# Designing an antibody against a bacterial pleckstrin homology domain-containing protein

Target sequence: MATARQRFPMRLERCALPFLAICGGLPRWSYVEVGPQDLLLRFGWAFAATIPRDEIEFVRPARWSPLVGLGWRVTLNGSIGLIGSLAGVVEIGLRRRRLFRLAVLPWPTRRLFVSLQDPEAFLHALTSLPSPS

Starting antibody Fv, with its heavy (HC) and light (LC) chains each numbered sequentially: VH: EVQLQESGPSLVKPSQTLSLTCSVTGDSVSNYYWSWIRKFPGNKLEYMGYIDSDGSTYYHPSLKSRISITRDTSKNQHYLQLSSVTTEDTATYYCANHFYSYWGEGTLVTVSA VL: DIVLTQSPATLSVTPGDSVSLSCRASQSVLGFLHWYQQKSHESPRLLIKYAKMLQSGIPSRFSGSGSGTDFTLSINSVETEDFGMYFCQQSYKDPETFGGGTKLEIK

Backbone model:
């Protein structure tokens, strides 16, 4: 029997929870879910998307500037950030630009940033899937 | 398949600018992140920096004042420039994608008078 | 900078032996540790990504393990084509850094 999906909660700073809730970042509804074929990303009511695994080029640790801030964000180079903490930030790089809905606005990007409670467990789950050969 | 080839002078005098070209075949230079890595005598590898698909760059802090990585999408090439070189910059220079799945053959650059 | 210390510096073995190469990081890199092989007069070749993810085209006798600060590349039943240099590399914190290498040579 195959393991279906594994959920990794996003990291949300407790002191920022009122601001994150206003921005849509709710603790129970903010996570990355790893499946055999895809990732499901959700940041409260503000963002939800399914990304096919074969569209993911890389995953790396990243930093997030305090000047950009927490919440759902867009950077000057067009990246989307779903950030509840400056800790545990991971960049998910896509092979090509994909259109996402960020709150009510369409936004194409190749780079998504998320803050995770346990980036190592996420990386382990993602890398435990067999490579196509 | 993606193939990478470094080119440029093999001998550079101290204080001059080292300039290398990486030619990409098999795919567009704008589809990948491109890195430069060098291997010193004694088998020590140093990551120098990269240019991403939208032209943003990252440079190693120790090189930031004298390194430049650029690209030309019409020629399907990316470039390394390292100014004010010294003999300590003698190394084999590789271009690679940022995740190091594709590497060029490497080119030895010697800095000497 | 995160320093990666590889041991041993040189490992002399006979074909058919099983070996383990060590890489120790000066601080945790979680699972963002990668292994490369470089044979004489060749470019580096990525073997293992994210500590344990074997890359396409790499023989199954290669495997990786570890997390945090201690990582191991294992080669089950070394073949003559496996001799050369092996490097670890971390991508957890900028600047990315490489280990000093382990030379795998014939006894």
């Amino acid at each position: 029997m195959a393991t279906a999906r594994q959920r990794f909660p996003m990291r949300l700073e407790r002191c920022a929870l009122p601001f994150l809730a206003i921005c849509g970042g709710l603790p129970r509804w903010s996570y990355v879910e790893v499946g055999p074929q895809d990732l499901l990303l959700r940041f409260g009511w503000a963002f939800a998307a399914t990304i096919p695994r074969d569209e993911i080029e890389f995953v790396r640790p990243a930093r997030w500037s305090p000047l950009v801030g927490l919440g759902w964000r867009v950077t000057l180079n067009g990246s989307i950030g779903l950030i509840g903490s400056l800790a545990g930030v991971v960049e998910i790089g896509l092979r090509r630009r994909r259109l996402f809905r960020l709150a009510v606005l369409p936004w194409p990007t190749r780079r998504l940033f998320v803050s995770l409670q346990d980036p190592e467990a996420f990386l382990h789950a993602l890398t435990s899937l067999p490579s196509p050969s | 398949e993606v193939q990478l080839q470094e080119s440029g002078p093999s001998l550079v005098k101290p204080s001059q600018t080292l300039s290398l070209t990486c030619s990409v075949t098999g795919d567009s230079v704008s589809n990948y992140y491109w890195s430069w890595i060098r291997k010193f005598p004694g088998n020590k590898l140093e990551y120098m920096g990269y240019i991403d698909s939208d032209g943003s760059t990252y440079y190693h802090p120790s090189l930031k004042s004298r390194i430049s990585i650029t690209r030309d999408t019409s020629k399907n090439q990316h470039y390394l420039q390292l100014s004010s070189v010294t003999t300590e910059d003698t190394a084999t220079y590789y271009c690679a994608n940022h995740f190091y799945s594709y590497w060029g053959e490497g080119t030895l650059v010697t800095v000497s008078a | 900078d995160i320093v990666l210390t590889q041991s041993p510096a040189t490992l002399s073995v006979t074909p058919g032996d099983s070996v383990s190469l060590s890489c120790r990081a000066s601080q945790s890199v979680l699972g963002f540790l990668h292994w490369y092989q470089q044979k004489s007069h060749e470019s580096p070749r990525l073997l293992i990504k994210y500590a344990k993810m074997l890359q396409s085209g790499i023989p199954s006798r290669f495997s990786g393990s570890g997390s945090g600060t201690d990582f191991t590349l294992s080669i089950n039943s070394v073949e003559t084509e496996d001799f050369g240099m092996y490097f670890c590399q971390q991508s957890y914190k900028d600047p990315e850094t490489f280990g000093g290498g382990t030379k795998l040579e014939i006894k």

All structures and changes in binding described here come from calculation, and none has been measured.

## The light chain beside the target helix

What does LC M53Q do in CDR-L2? It is predicted to be helpful. The methionine rests against target T127, whereas the glutamine hydrogen-bonds to the backbone of target L129. An amide may suit this spot because the backbone offers it a polar partner.

The pose also shifts, so the benefit may not be local. HC Y32 settles against target R110 and HC S53 gains hydrogen bonds to target N77 and R111, while HC N31 loses its backbone bond to R110. This variant becomes the baseline, the best design so far, on which further swaps are made.

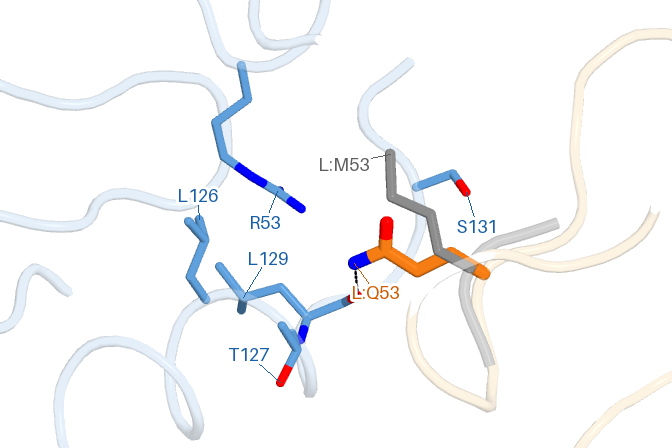
LC M53Q near target T127, L129 and S131, with the old binder overlaid on the new pose, the old side chain gray, the new one orange and target residues blue. These views use one predicted model apiece and draw its polar contacts as dashes; a bond that most other predictions lack is treated as absent in the text.

How does LC L30R fare in CDR-L1? The calculation strongly disfavors it. The leucine lies against target E120, and an arginine might be expected to pair with that acid, but the variant cannot be placed on the target with confidence. Perhaps the site suits a compact nonpolar group better than a long charged one. The baseline keeps its leucine.

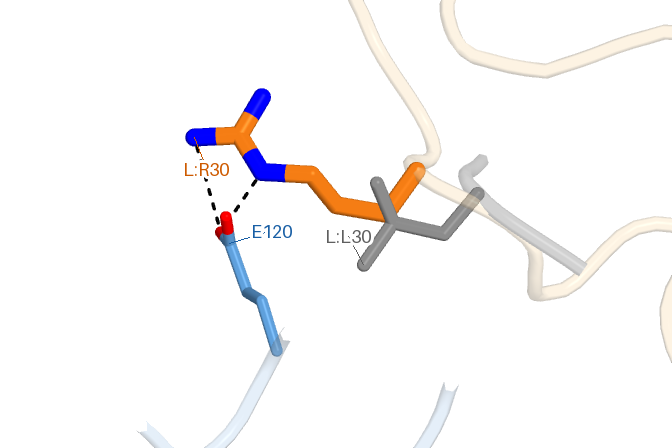
LC L30R, shown with target E120.

## The target's strands and their arginines

What happens with HC D52E + LC S91D? The pair comes out far behind in the prediction. HC D52, in CDR-H2, forms a salt bridge with target R111, and LC S91, in CDR-L3, just grazes target P61. Neither replacement holds a steady contact. Glutamate keeps the charge but is longer, which may spoil the bridge's geometry, although the new LC acid could also be responsible. Neither swap is kept.

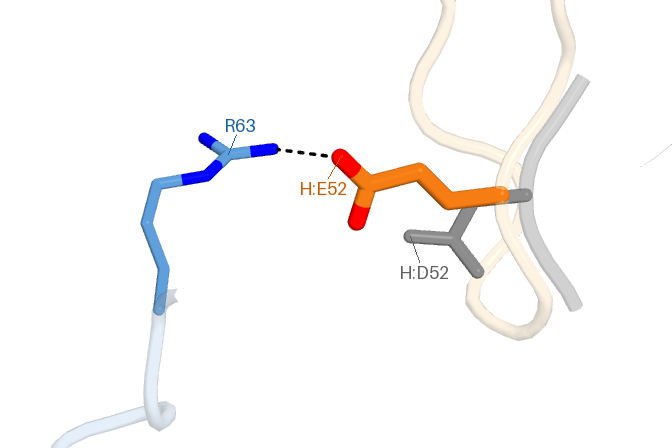
HC D52E with target R63, the old binder overlaid on the new pose.

What about HC Y33L + LC K49F + LC D94E? Together they are predicted to be very harmful, and no reliable pose emerges. In the baseline, HC Y33 of CDR-H1 lies against target F58 and R111 and hydrogen-bonds to R60. The framework residue LC K49 bonds to the backbone of target E57, despite the like charge of target R95 nearby. LC D94, in CDR-L3, has no steady partner.

Leucine and phenylalanine side chains cannot make those hydrogen bonds. That may contribute, but the three effects cannot be separated, and all three swaps are dropped.

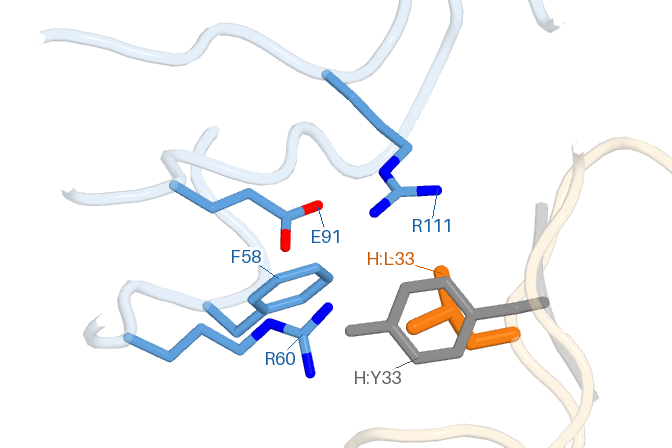
HC Y33L among target F58, R60, E91 and R111.

Does HC F99M + HC S101Y suit CDR-H3? The prediction puts it far behind the baseline. The methionine keeps the phenylalanine's contact with target F58 and adds E57. The tyrosine leans on target R95 and hydrogen-bonds to it, where the serine had no steady contact.

Elsewhere, however, HC S53 loses its bonds to target N77 and R111, and LC F32 leaves target P61. These losses may outweigh the local gains, so new contacts at a swapped position are only part of the picture. The baseline stands.

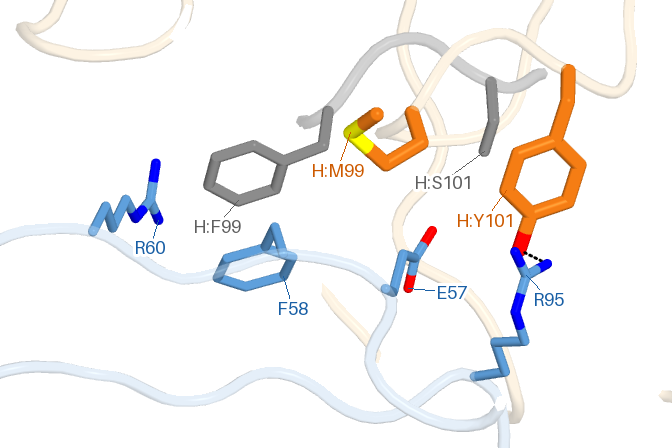
HC F99M + HC S101Y with target E57, F58, R60 and R95.

## Where strand and helix meet

What follows from LC F32L + LC Y92L? The calculation strongly favors the pair. LC F32, in CDR-L1, presses on target V59, R60, P61 and L123, while the leucine only brushes these and T127. In CDR-L3, LC L92 keeps the tyrosine's contact with target P61 but gives up its hydrogen bond to E120.

The swapped residues thus touch less, which does not by itself explain the gain. Smaller side chains may let their neighbors seat better, as LC Y50 now reaches target F58. Both swaps enter the baseline, with the credit shared.

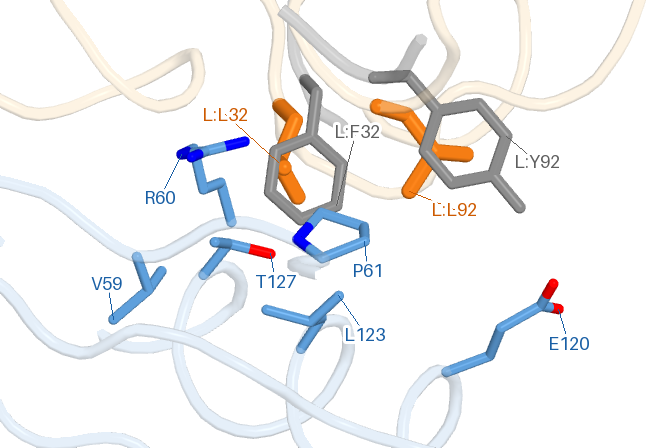
LC F32L + LC Y92L with target V59, R60, P61, E120, L123 and T127.

## The CDR-H1 surface and its neighbors

How does HC Y33W compare? On this baseline it is predicted to be very harmful. The tyrosine lies against target F58, E91 and R111 and hydrogen-bonds to R60, E91 and R111. The tryptophan retains only contact with R111. HC Y32 also leaves target F58, and the salt bridge from HC D52 to target R111 breaks. The cost may come from this wider loosening more than from the ring change itself. Tyrosine stays.

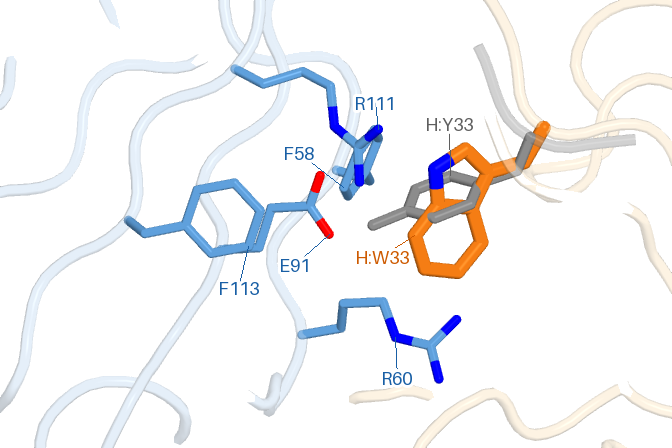
HC Y33W among target F58, R60, E91, R111 and F113.

What is the effect of HC N31D + HC F99P + LC L30V? The trio comes out ahead in the prediction. HC N31 has no steady partner, but the aspartate forms a salt bridge with target R97, a natural match for a basic loop. HC P99 sits against target E57 and F58, where the phenylalanine met F58 and R60. LC V30 keeps the leucine's contacts with target E120 and L123 and adds H124.

LC L32 also settles onto target L123, while LC Q53 loses contact with target S131. Charge pairing and compact side chains plausibly both contribute, though no swap is tested alone. All three join the baseline.

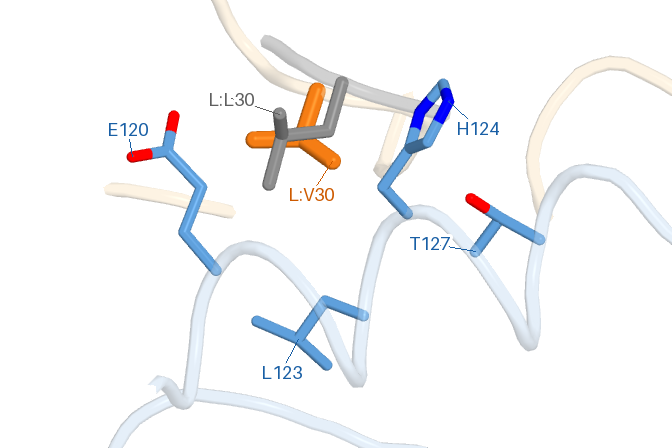
LC L30V beside target E120, L123, H124 and T127.

Does HC Y32N matter? It is predicted to be harmless, with no clear benefit. The tyrosine rests on target R110, which the smaller asparagine hardly reaches. Across the interface, LC K52 meets target S128, and LC Q53 touches target S131 and bonds to the L129 backbone. Either these gains compensate or the ring contributes little. The swap is not adopted.

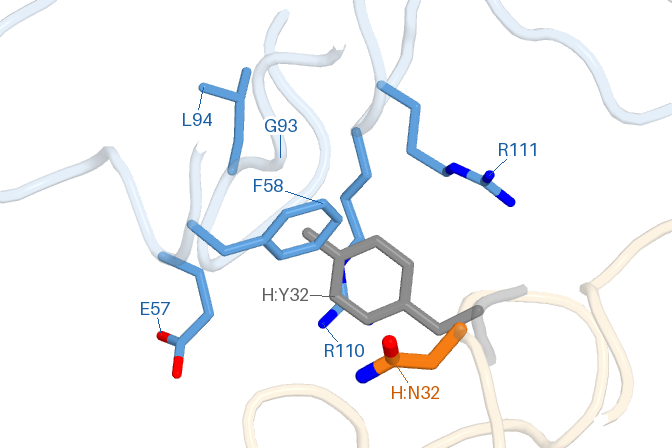
HC Y32N with target E57, F58, R110 and R111.

## CDR-H1 and CDR-L1, on either side of the site

How does HC Y33W + LC G31R perform? It is disfavored by the calculation. The tryptophan rests on target R60, giving up the tyrosine's contacts with F58, E91 and R111, hydrogen bonds included. LC G31 scarcely touches target T127, whereas the arginine lies along H124, T127 and S128 and bonds to the T127 backbone. LC L32 also gains contact with target R60. The added contacts bring no net benefit, and this variant alone cannot show which swap is costly. Both are dropped.

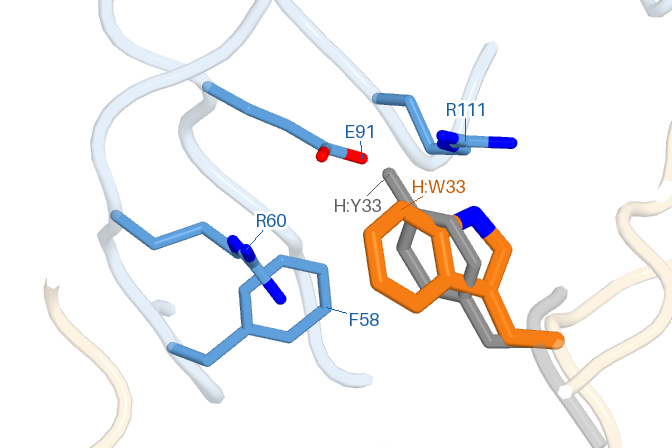
HC Y33W with target F58, R60, E91 and R111.

And the combination HC Y32N + HC Y33W + LC G31R? It comes out behind the baseline in the prediction. HC N32 only skims target R110, and HC W33 lies against target R60, E91 and R111 without the tyrosine's hydrogen bonds. LC R31 contacts target T127 and S128, bonding to the latter.

LC K52 also engages target S128 and LC L32 meets R60, but HC S53 loses its bond to R111. Adding HC Y32N appears to do little for the other two swaps, and the baseline is unchanged.

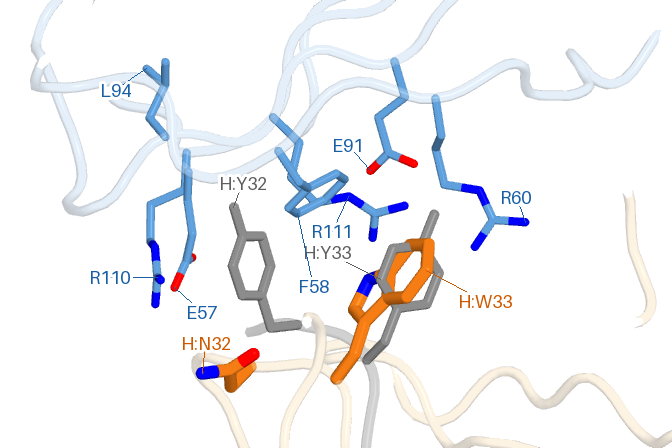
HC Y33W + HC Y32N with target F58, R60, E91, R110 and R111.

What does LC S28N change in CDR-L1? The calculation finds it about neutral. The serine has no steady contact, while the longer asparagine hydrogen-bonds to target E120. LC K52 and Q53 also pick up contacts with target S128, L129 and S131. A bond at the edge of an interface may do little more than replace one to water. Serine remains.

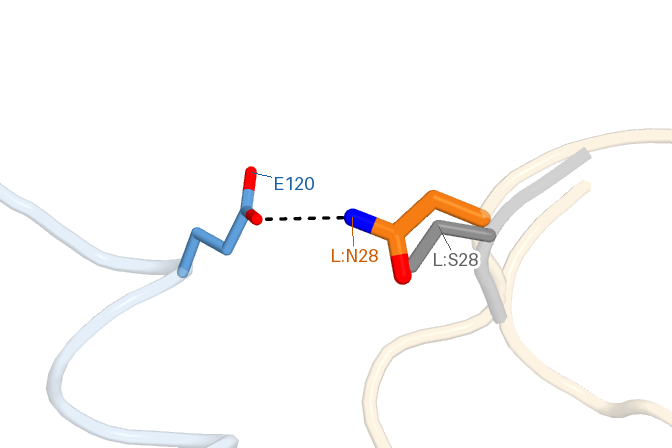
LC S28N beside target E120.

How does the target respond to HC Y33R? The swap is predicted to be harmless. The arginine gives up the tyrosine's contacts with target F58, E91 and R111, lies against R60, and brings its positive charge close to both R60 and R111. This looks unfavorable, but HC H98 now contacts and hydrogen-bonds to target R60, which may compensate. The tyrosine's bonds therefore seem dispensable in this setting, though the baseline retains it.

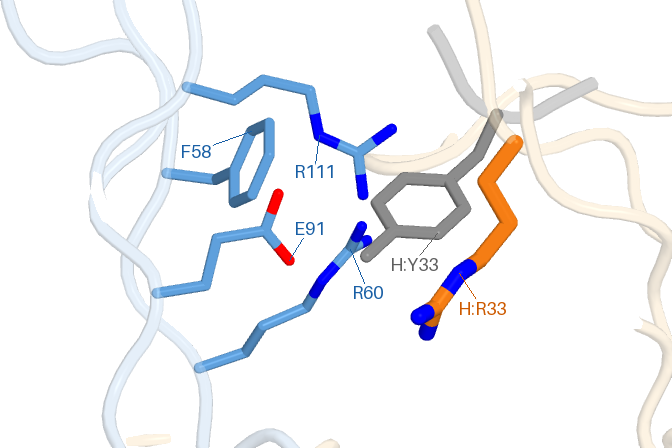
HC Y33R among target F58, R60, E91 and R111.

Where does HC Y32N + HC Y33W land? It comes out roughly level with the baseline in the prediction. The asparagine has only a faint contact with target R110, the tryptophan trades the tyrosine's partners for target R60, and LC L32 meets R60 too. Neither swap is adopted.

The same pair fell behind when LC G31R was present, which points to that arginine as a liability. The contacts do not fully explain why tryptophan is tolerated here yet was so costly on the earlier baseline.

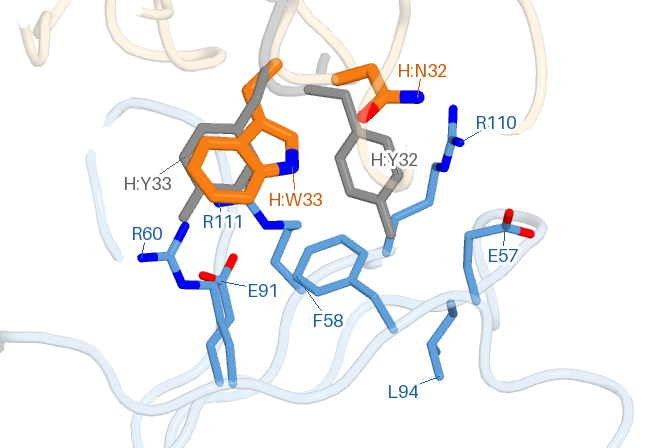
HC Y33W + HC Y32N with target E57, F58, R60, E91, R110 and R111.

## What this target wants from a binder

The best design carries HC N31D + HC F99P and LC L30V + LC F32L + LC M53Q + LC Y92L. Its modelled interface is confident, and it is predicted to be far ahead of the starting antibody.

Its sequence is: VH: EVQLQESGPSLVKPSQTLSLTCSVTGDSVSDYYWSWIRKFPGNKLEYMGYIDSDGSTYYHPSLKSRISITRDTSKNQHYLQLSSVTTEDTATYYCANHPYSYWGEGTLVTVSA VL: DIVLTQSPATLSVTPGDSVSLSCRASQSVVGLLHWYQQKSHESPRLLIKYAKQLQSGIPSRFSGSGSGTDFTLSINSVETEDFGMYFCQQSLKDPETFGGGTKLEIK

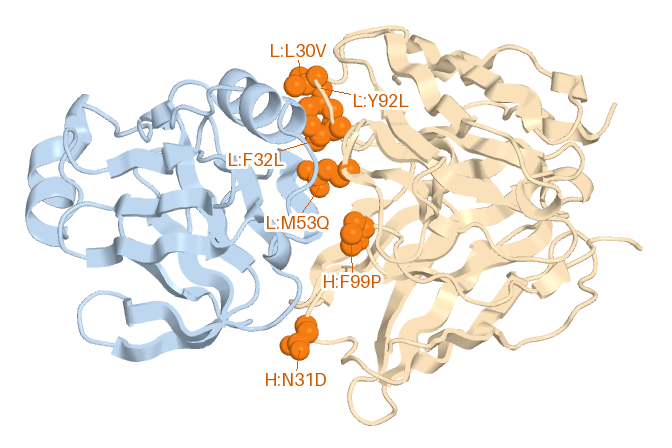
The whole final complex, with the target pale blue, the binder pale orange and side chains that differ from the start as orange spheres.

The predictions favor aspartates facing the target's arginines. HC D27 pairs with target R110, HC D31 with R97, HC D52 with R111 and LC D94 with R60. Polar groups complete this network: HC S53 bonds to target N77 and R111, and HC Y33 to E91 and R111 while resting on F58. Position 33 tolerates other large residues in some settings, but none improves on tyrosine.

Along the strand and helix, the predictions favor compact nonpolar side chains: HC P99 on target E57 and F58, LC L92 on P61, LC L32 on L123, and LC V30 on E120, L123 and H124. These arrived in groups, so their individual worth is uncertain. LC K49 and Y50 supply hydrogen bonds to the backbone of target E57 and V59. Glutamine is favored over methionine at LC 53, although its own contacts come and go.

The calculations argue against arginine at LC 30 and probably at LC 31, and against swaps that gain local contacts while loosening the hold of HC D52 and S53 on target R111.